Researcher: The site on this DinB family protein from a Chloroflexota bacterium mixes exposed hydrophobic side chains with charges of both signs. A binder has to cover the oily patches without stranding a charge.

The target sequence is: MPDSPAFLAGRLQSEGEKTVAYFQALSPGSWDHQIYTDGSCWSVLEILTHFVATEQAFVVLIDDIISGGEGAPEGFDIDGYNEKEVARREGLSASALIDQFSTLRQQTCEQVSGLSETDLAKIGRHPFLGVAPLADIIKLIYRHNQIHLRDIRRIVPAGEN

The starting minibinder, 80 residues long, is: MTEEELIELSQQDFRSLNNFMDENGLSDEEFLASLDELERESPAFKEYLEDYFAGKSGRRSSRSGSGSSDYFDDLERRYR

Predicted complex (target, then binder):
């Protein structure tokens, strides 16, 4: 069954390791490349900052839904939230952010591996997905990393060290 | 699935698209390549992804909501 807690936790673990490895391998000059310039104005460093903030947000969103909550309110200002959370972490080094992401991903993996299949079927609202089963919200956690990394790779080509 | 069905699915929501690709056993590389192709074929799909991933949702909405930004902060305080 592709949506079991063990399967989803395994996907989160694997993508977390790839994400950490990607950022650990970046040359110092790569961190200041601007990746988004026409909405969010984020460098590579700010995208990693966003990963840290988002991982923490997913942990509390999962807990809300399994406890019977509805998830994020309709009309949630996701762009405003993201800007605030990135700004709040200004000044953290890349290595500190990598360590925070790795620690939070481990927490997310433990949280997800401890869920039941009944929990995965519970319905909640995510700002991007709308109303969805928790299993689908959890899948977004690793797809979110993959899509942002794709956008980084479009600007920072491999081997540009 | 026909090309038309894939385009229609991509215009519905990301969740449905992701589940379809997982059900058909796409690797992560194939998943990302399919997104790249869909973005090229569907400006609406590209805009849909950019609204969320590139932080452009406020530009297409005239709604200037601020009250719902406390949701995660409130939960983090309780979670602790």
């Amino acid at each position: 069954m592709p949506d079991s807690p063990a399967f989803l936790a395994g996907r989160l673990q694997s993508e977390g390791e790839k994400t950490v490895a990607y950022f650990q391998a970046l040359s110092p000059g790569s961190w200041d490349h601007q990746i988004y310039t026409d909405g969010s104005c984020w460098s590579v460093l700010e995208i990693l900052t966003h990963f840290v903030a988002t991982e923490q947000a997913f942990v509390v969103l999962i807990d809300d839904i399994i406890s019977g909550g509805e998830g994020a309110p309709e009309g949630f200002d996701i762009d405003g939230y993201n800007e605030k959370e990135v700004a709040r972490r200004e000044g953290l080094s890349a290595s500190a952010l990598i360590d925070q992401f790795s620690t939070l991903r481990q927490q997310t993996c433990e949280q997800v591996s401890g869920l039941s299949e009944t929990d995965l079927a519970k319905i909640g609202r995510h700002p991007f997905l709308g109303v969805a089963p928790l299993a689908d919200i959890i899948k977004l956690i690793y797809r979110h990393n993959q899509i942002h990394l794709r956008d980084i790779r479009r600007i920072v080509p491999a081997g540009e060290n | 699935m026909t090309e038309e069905e894939l385009i229609e699915l991509s215009q519905q929501d990301f969740r449905s698209l992701n589940n379809f690709m997982d059900e058909n056993g796409l690797s992560d590389e194939e998943f990302l390549a399919s997104l790249d192709e869909l973005e090229r074929e569907s400006p609406a799909f590209k805009e849909y992804l950019e609204d969320y991933f590139a932080g452009k949702s406020g530009r297409r909405s005239s709604r200037s909501g601020s009250g719902s930004s406390d949701y995660f902060d409130d939960l983090e305080r309780r979670y602790r």

Modeller: Every structure and binding effect here is computed rather than measured. Each candidate is compared with the working design, the best one so far.

Researcher: If Tyr52→Trp, in the binder's third helix, is the only difference, does binding stay the same?

Modeller: No, it is predicted to weaken. Tyr52 rests against the target's Ile78, His126 and Phe128. Trp keeps Ile78 and Phe128 but trades His126 for Pro127, while binder Phe14 loses target Arg143. The larger ring may fit less well, and Tyr stays.

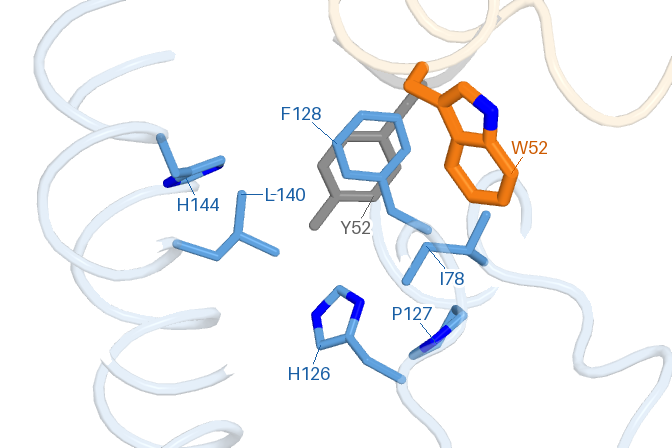
Tyr52→Trp near target Ile78, His126, Pro127 and Phe128, with the old side chain gray, the new one orange and target residues blue. These views use one predicted model apiece and draw its polar contacts as dashes; the discussion ignores those that don't recur across predictions.

Researcher: True or false: Arg15→Tyr, in the first helix, changes binding very little.

Modeller: True, as modelled. Arg15 lies against target Ala132 and Pro133 and forms a salt bridge with Asp136, whereas Tyr only touches Asp136. New hydrogen bonds from binder Gln11 and Tyr48 to the target's Phe128 backbone may compensate. Arg stays.

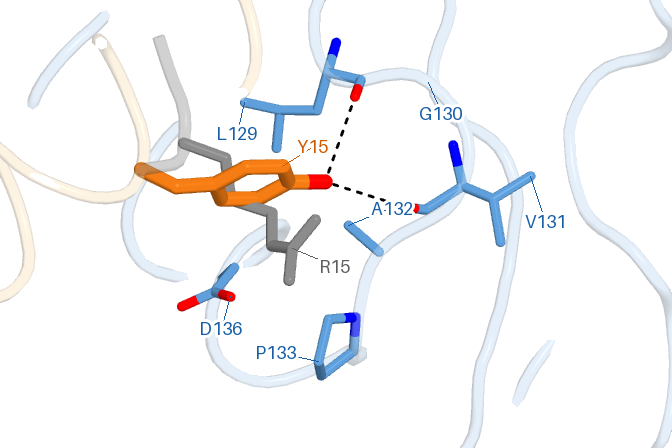
Arg15→Tyr beside target Ala132, Pro133 and Asp136.

Researcher: Following Asp22→Glu, also in the first helix, how does the binder compare?

Modeller: It is predicted to bind better. Asp22 pairs with target Lys139 and Arg143. Glu keeps Arg143, exchanges the Lys139 salt bridge for one with Arg11, and hydrogen-bonds to Tyr142. The extra methylene probably brings the same charge within reach of better partners. Glu22 enters the working design.

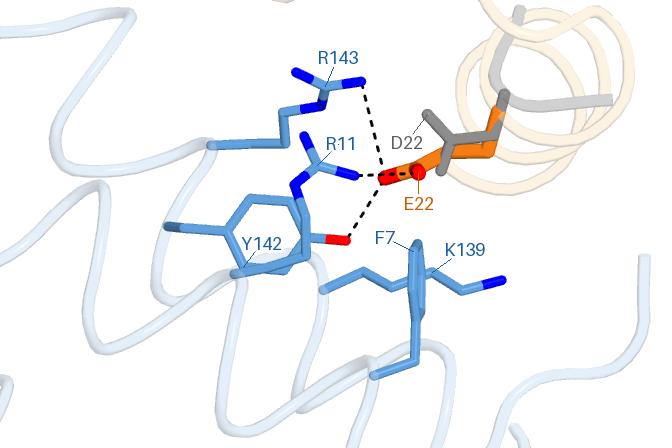
Asp22→Glu among target Arg11, Lys139, Tyr142 and Arg143.

Researcher: With Glu39→Lys alone, in the second helix, does binding hold steady?

Modeller: Yes, the prediction is about the same. Lys gives up salt bridges to target Arg150 and Arg154 and puts a positive charge near Arg154. That looks costly, but exposed ion pairs often contribute little, and added packing by binder Phe14, Leu32 and Tyr52 may offset the loss. Glu stays.

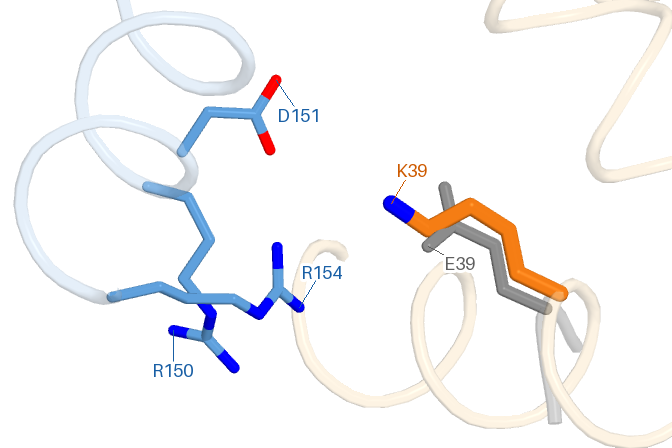
Glu39→Lys facing target Arg150 and Arg154.

Researcher: True or false: Asp28→Tyr and Glu39→Leu in the second helix, with Phe53→Val in the third, make little difference.

Modeller: False; predicted binding deteriorates sharply, and the candidate cannot be placed reliably on the target. In the working design, Asp28 pairs with target Arg11, Lys18 and Arg143, Glu39 faces the Arg150 patch, and Phe53 nestles among Phe128, His144, Ile147 and His148. Losing charge pairing and aromatic bulk together is a plausible cause, but no single mutation can be blamed. None is kept.

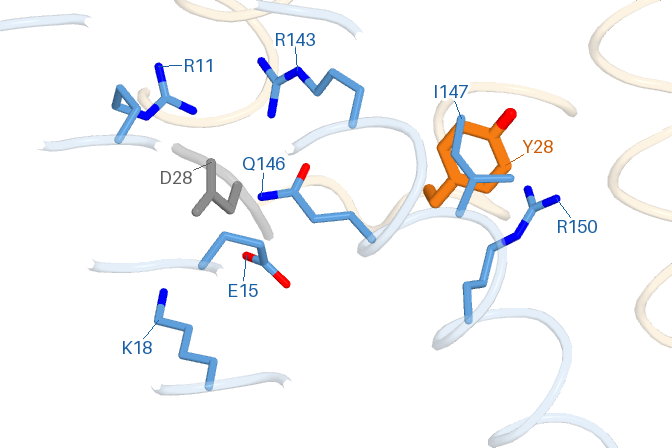
Asp28→Tyr near target Arg11, Lys18, Arg143 and Gln146, with the variant laid onto the earlier design's pose.

Researcher: How does the binder fare after Glu76→Arg, in the fourth helix?

Modeller: It is expected to bind comparably. Glu76 leans on target Gln56 and Val60. Arg instead forms a salt bridge with Glu85 but comes close to Arg88, so attraction and repulsion may cancel. Glu stays.

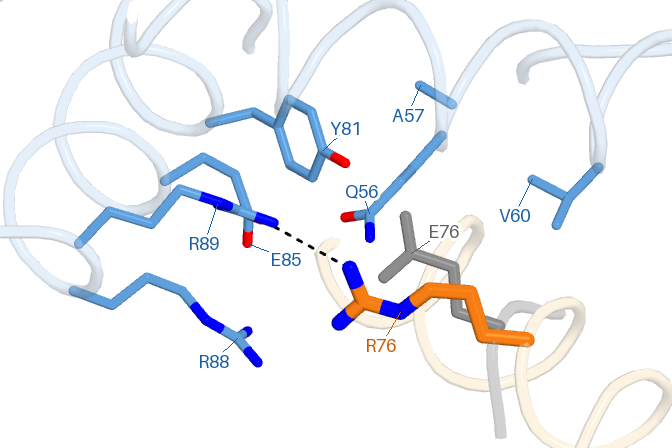
Glu76→Arg near target Gln56, Val60, Glu85 and Arg88.

Researcher: If only Ser57→Lys is made, in the loop after the third helix, is binding unchanged?

Modeller: Essentially yes, by prediction. Ser57 hydrogen-bonds to target Asp79 through both backbone and side chain. Lys hardly reaches Asp79 despite its opposite charge, which suggests those bonds matter little. Ser stays.

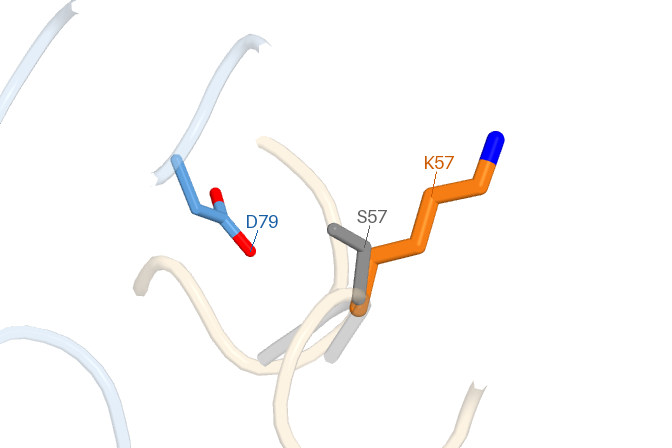
Ser57→Lys beside target Asp79.

Researcher: True or false: Leu6→Lys, early in the first helix, has little effect.

Modeller: False; modelled binding improves. Neither residue makes lasting contact with the target, so the effect is presumably indirect. Binder Gln11 gains a hydrogen bond to the target's Phe128 backbone, and Gln11 and Phe14 settle against Leu129, while Phe14 and Arg15 lose some other packing. The helix may sit differently, but the contacts don't establish why. Lys6 joins the working design.

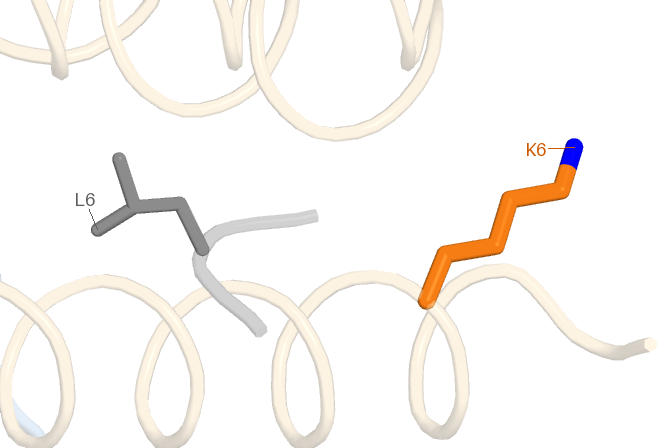
Leu6→Lys, with the old binder laid onto the new pose and no target residue close enough to draw.

Researcher: Following Tyr52→Phe, where does the binder stand?

Modeller: Its predicted binding is comparable. Phe keeps target Ile78, Pro127 and Phe128 and loses His126. The hydroxyl seems dispensable. Since Trp also loses His126, its penalty more likely reflects size or shape. Tyr stays.

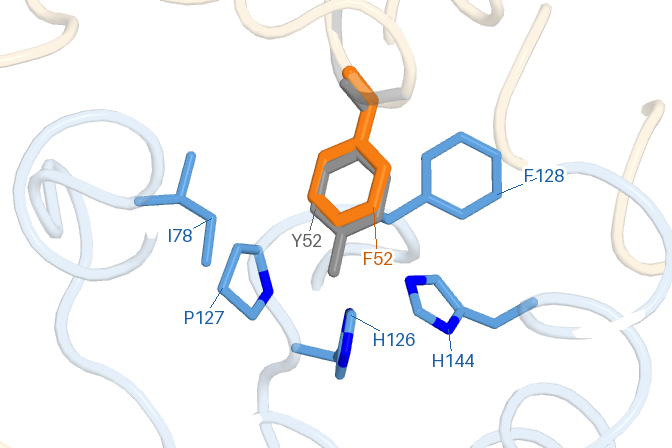
Tyr52→Phe against target Ile78, His126, Pro127 and Phe128.

Researcher: Does binding stay level with just Leu49→Val, in the third helix?

Modeller: Yes, in the model. Leu49 touches target Phe128, while the shorter Val only grazes Phe128, Ile147 and Arg150. That packing appears to be secondary. Leu stays.

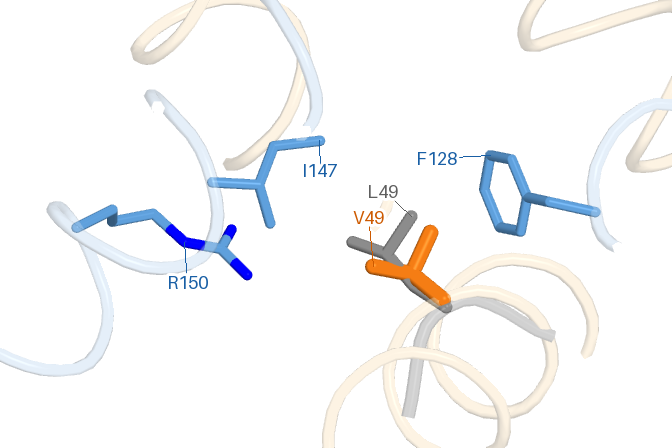
Leu49→Val near target Phe128, Ile147 and Arg150.

Researcher: True or false: Glu39→Tyr leaves binding much as it is.

Modeller: True, the prediction says. The salt bridge to target Arg150 disappears, and Tyr merely brushes that residue. Together with the Lys candidate, this suggests position 39 does not need an acid. Glu stays.

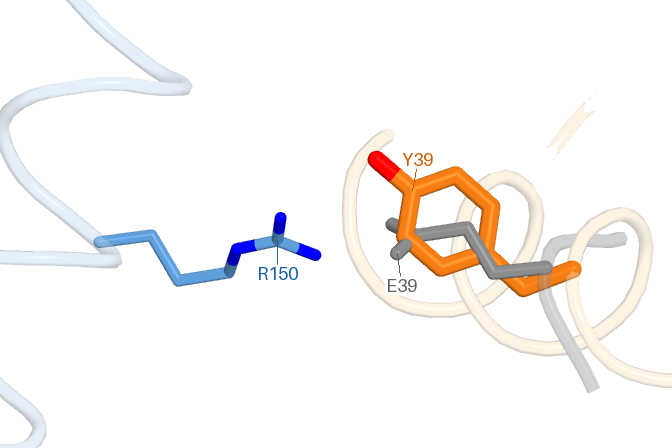
Glu39→Tyr beside target Arg150.

Researcher: After Leu49→Ala, how does the binder compare?

Modeller: It is again predicted to bind similarly. Even a methyl group stays in contact with target Phe128. Neighbouring aromatic residues of the binder also cover that ring, perhaps making bulk here unnecessary. Leu stays.

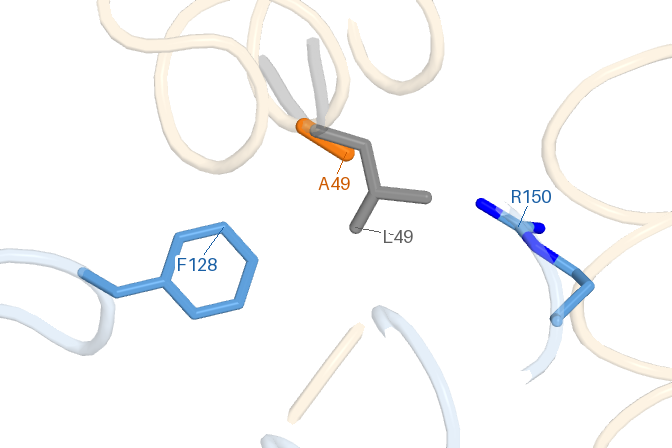
Leu49→Ala near target Phe128 and Arg150.

Researcher: If the differences are Asn18→Gln in the first helix, plus Ser69→Trp and Phe72→Leu in the fourth, does binding remain the same?

Modeller: No, it is predicted to increase. Asn18 hydrogen-bonds to target Arg143; the longer Gln bonds to the backbone of Asp136 and Leu140 and lies along Lys139 and Arg143. Ser69 touches only target Tyr81, whereas Trp spreads across Phe76, Gly80, Tyr81 and Lys84. Leu72 keeps Phe76 and Tyr81 but gives up Ala57 and Val60. Broader aromatic coverage and new backbone bonds could both help, though their contributions cannot be separated. All three enter the working design.

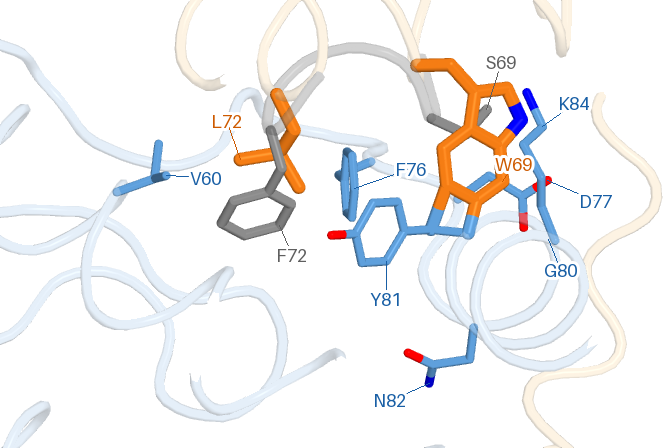
Phe72→Leu and Ser69→Trp around target Val60, Phe76, Gly80, Tyr81 and Lys84.

Researcher: True or false: Tyr48→Trp, in the third helix, hardly alters binding.

Modeller: True, as computed. Tyr48 touches target Phe128 and hydrogen-bonds to its backbone. Trp loses the bond but keeps the ring contact, which may be enough. Tyr stays.

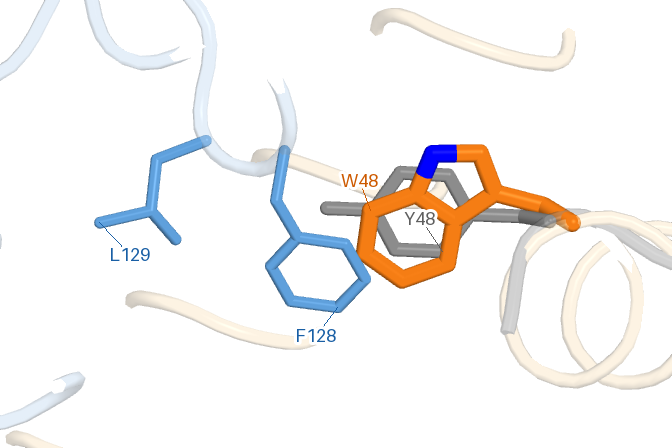
Tyr48→Trp beside target Phe128 and Leu129.

Researcher: Following Phe31→Ile in the second helix, with Leu72→Ala and Glu76→Ala in the fourth, how does the binder do?

Modeller: It is predicted to bind worse. Ile31 keeps target Arg143 but loses Ile147, and Ala72 scarcely reaches Phe76 and Tyr81, which Leu covers. Ala76 removes a negative charge near target Glu85 but makes no lasting contact. Thinner hydrophobic packing probably outweighs that relief, though no one mutation is shown to be responsible. None is kept.

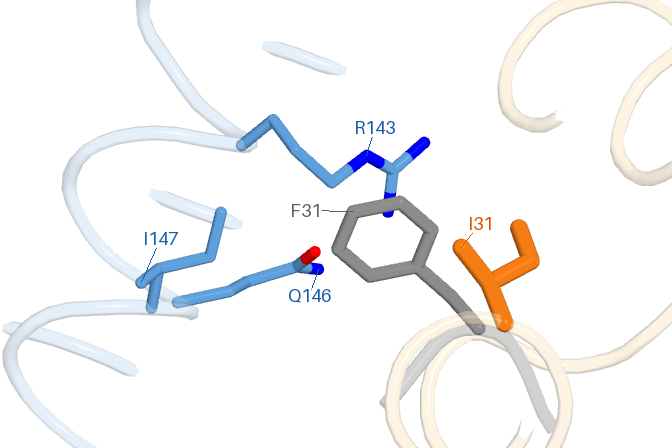
Phe31→Ile near target Arg143, Gln146 and Ile147.

Researcher: Which design comes out best overall?

Modeller: The one carrying Leu6→Lys, Asn18→Gln, Asp22→Glu, Ser69→Trp and Phe72→Leu. It is predicted to bind far better than the starting design, with a confidently modelled interface.

Its sequence is: MTEEEKIELSQQDFRSLQNFMEENGLSDEEFLASLDELERESPAFKEYLEDYFAGKSGRRSSRSGSGSWDYLDDLERRYR

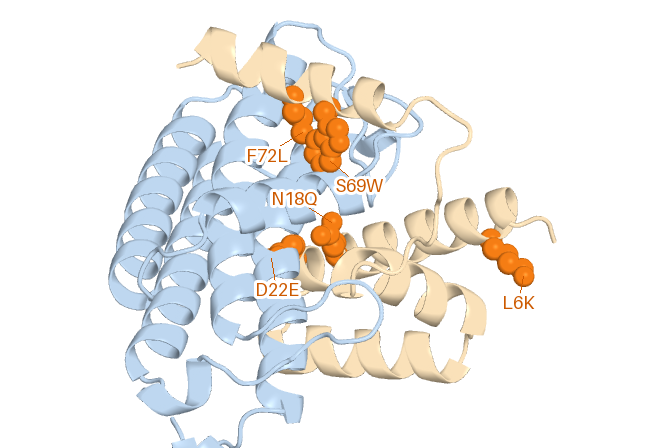
The whole final complex, with the target pale blue, the binder pale orange and side chains that differ from the start as orange spheres.

Researcher: So what does this target want from a binder?

Modeller: The predictions favor hydrophobic cover over the target's Phe128 and Ile147 region, supplied by binder Phe14, Phe31, Phe53 and a Tyr or Phe at 52. They favor acids facing the target's basic cluster around Arg11 and Arg143, with Glu preferred to Asp at binder position 22 and Asp28 alongside. Binder Trp69 and Leu72 over target Phe76 and Tyr81, with Gln18 reaching the target backbone, are favored as a set. Away from the interface, Lys is preferred to Leu at binder position 6.

Binder positions 15, 39, 48, 49, 57 and 76 tolerate the single mutations tried, so an extra salt bridge does not guarantee a predicted gain. The predictions argue against Trp at 52, against shrinking 31, 72 and 76 together, and most strongly against removing the acids at 28 and 39 along with the ring at 53.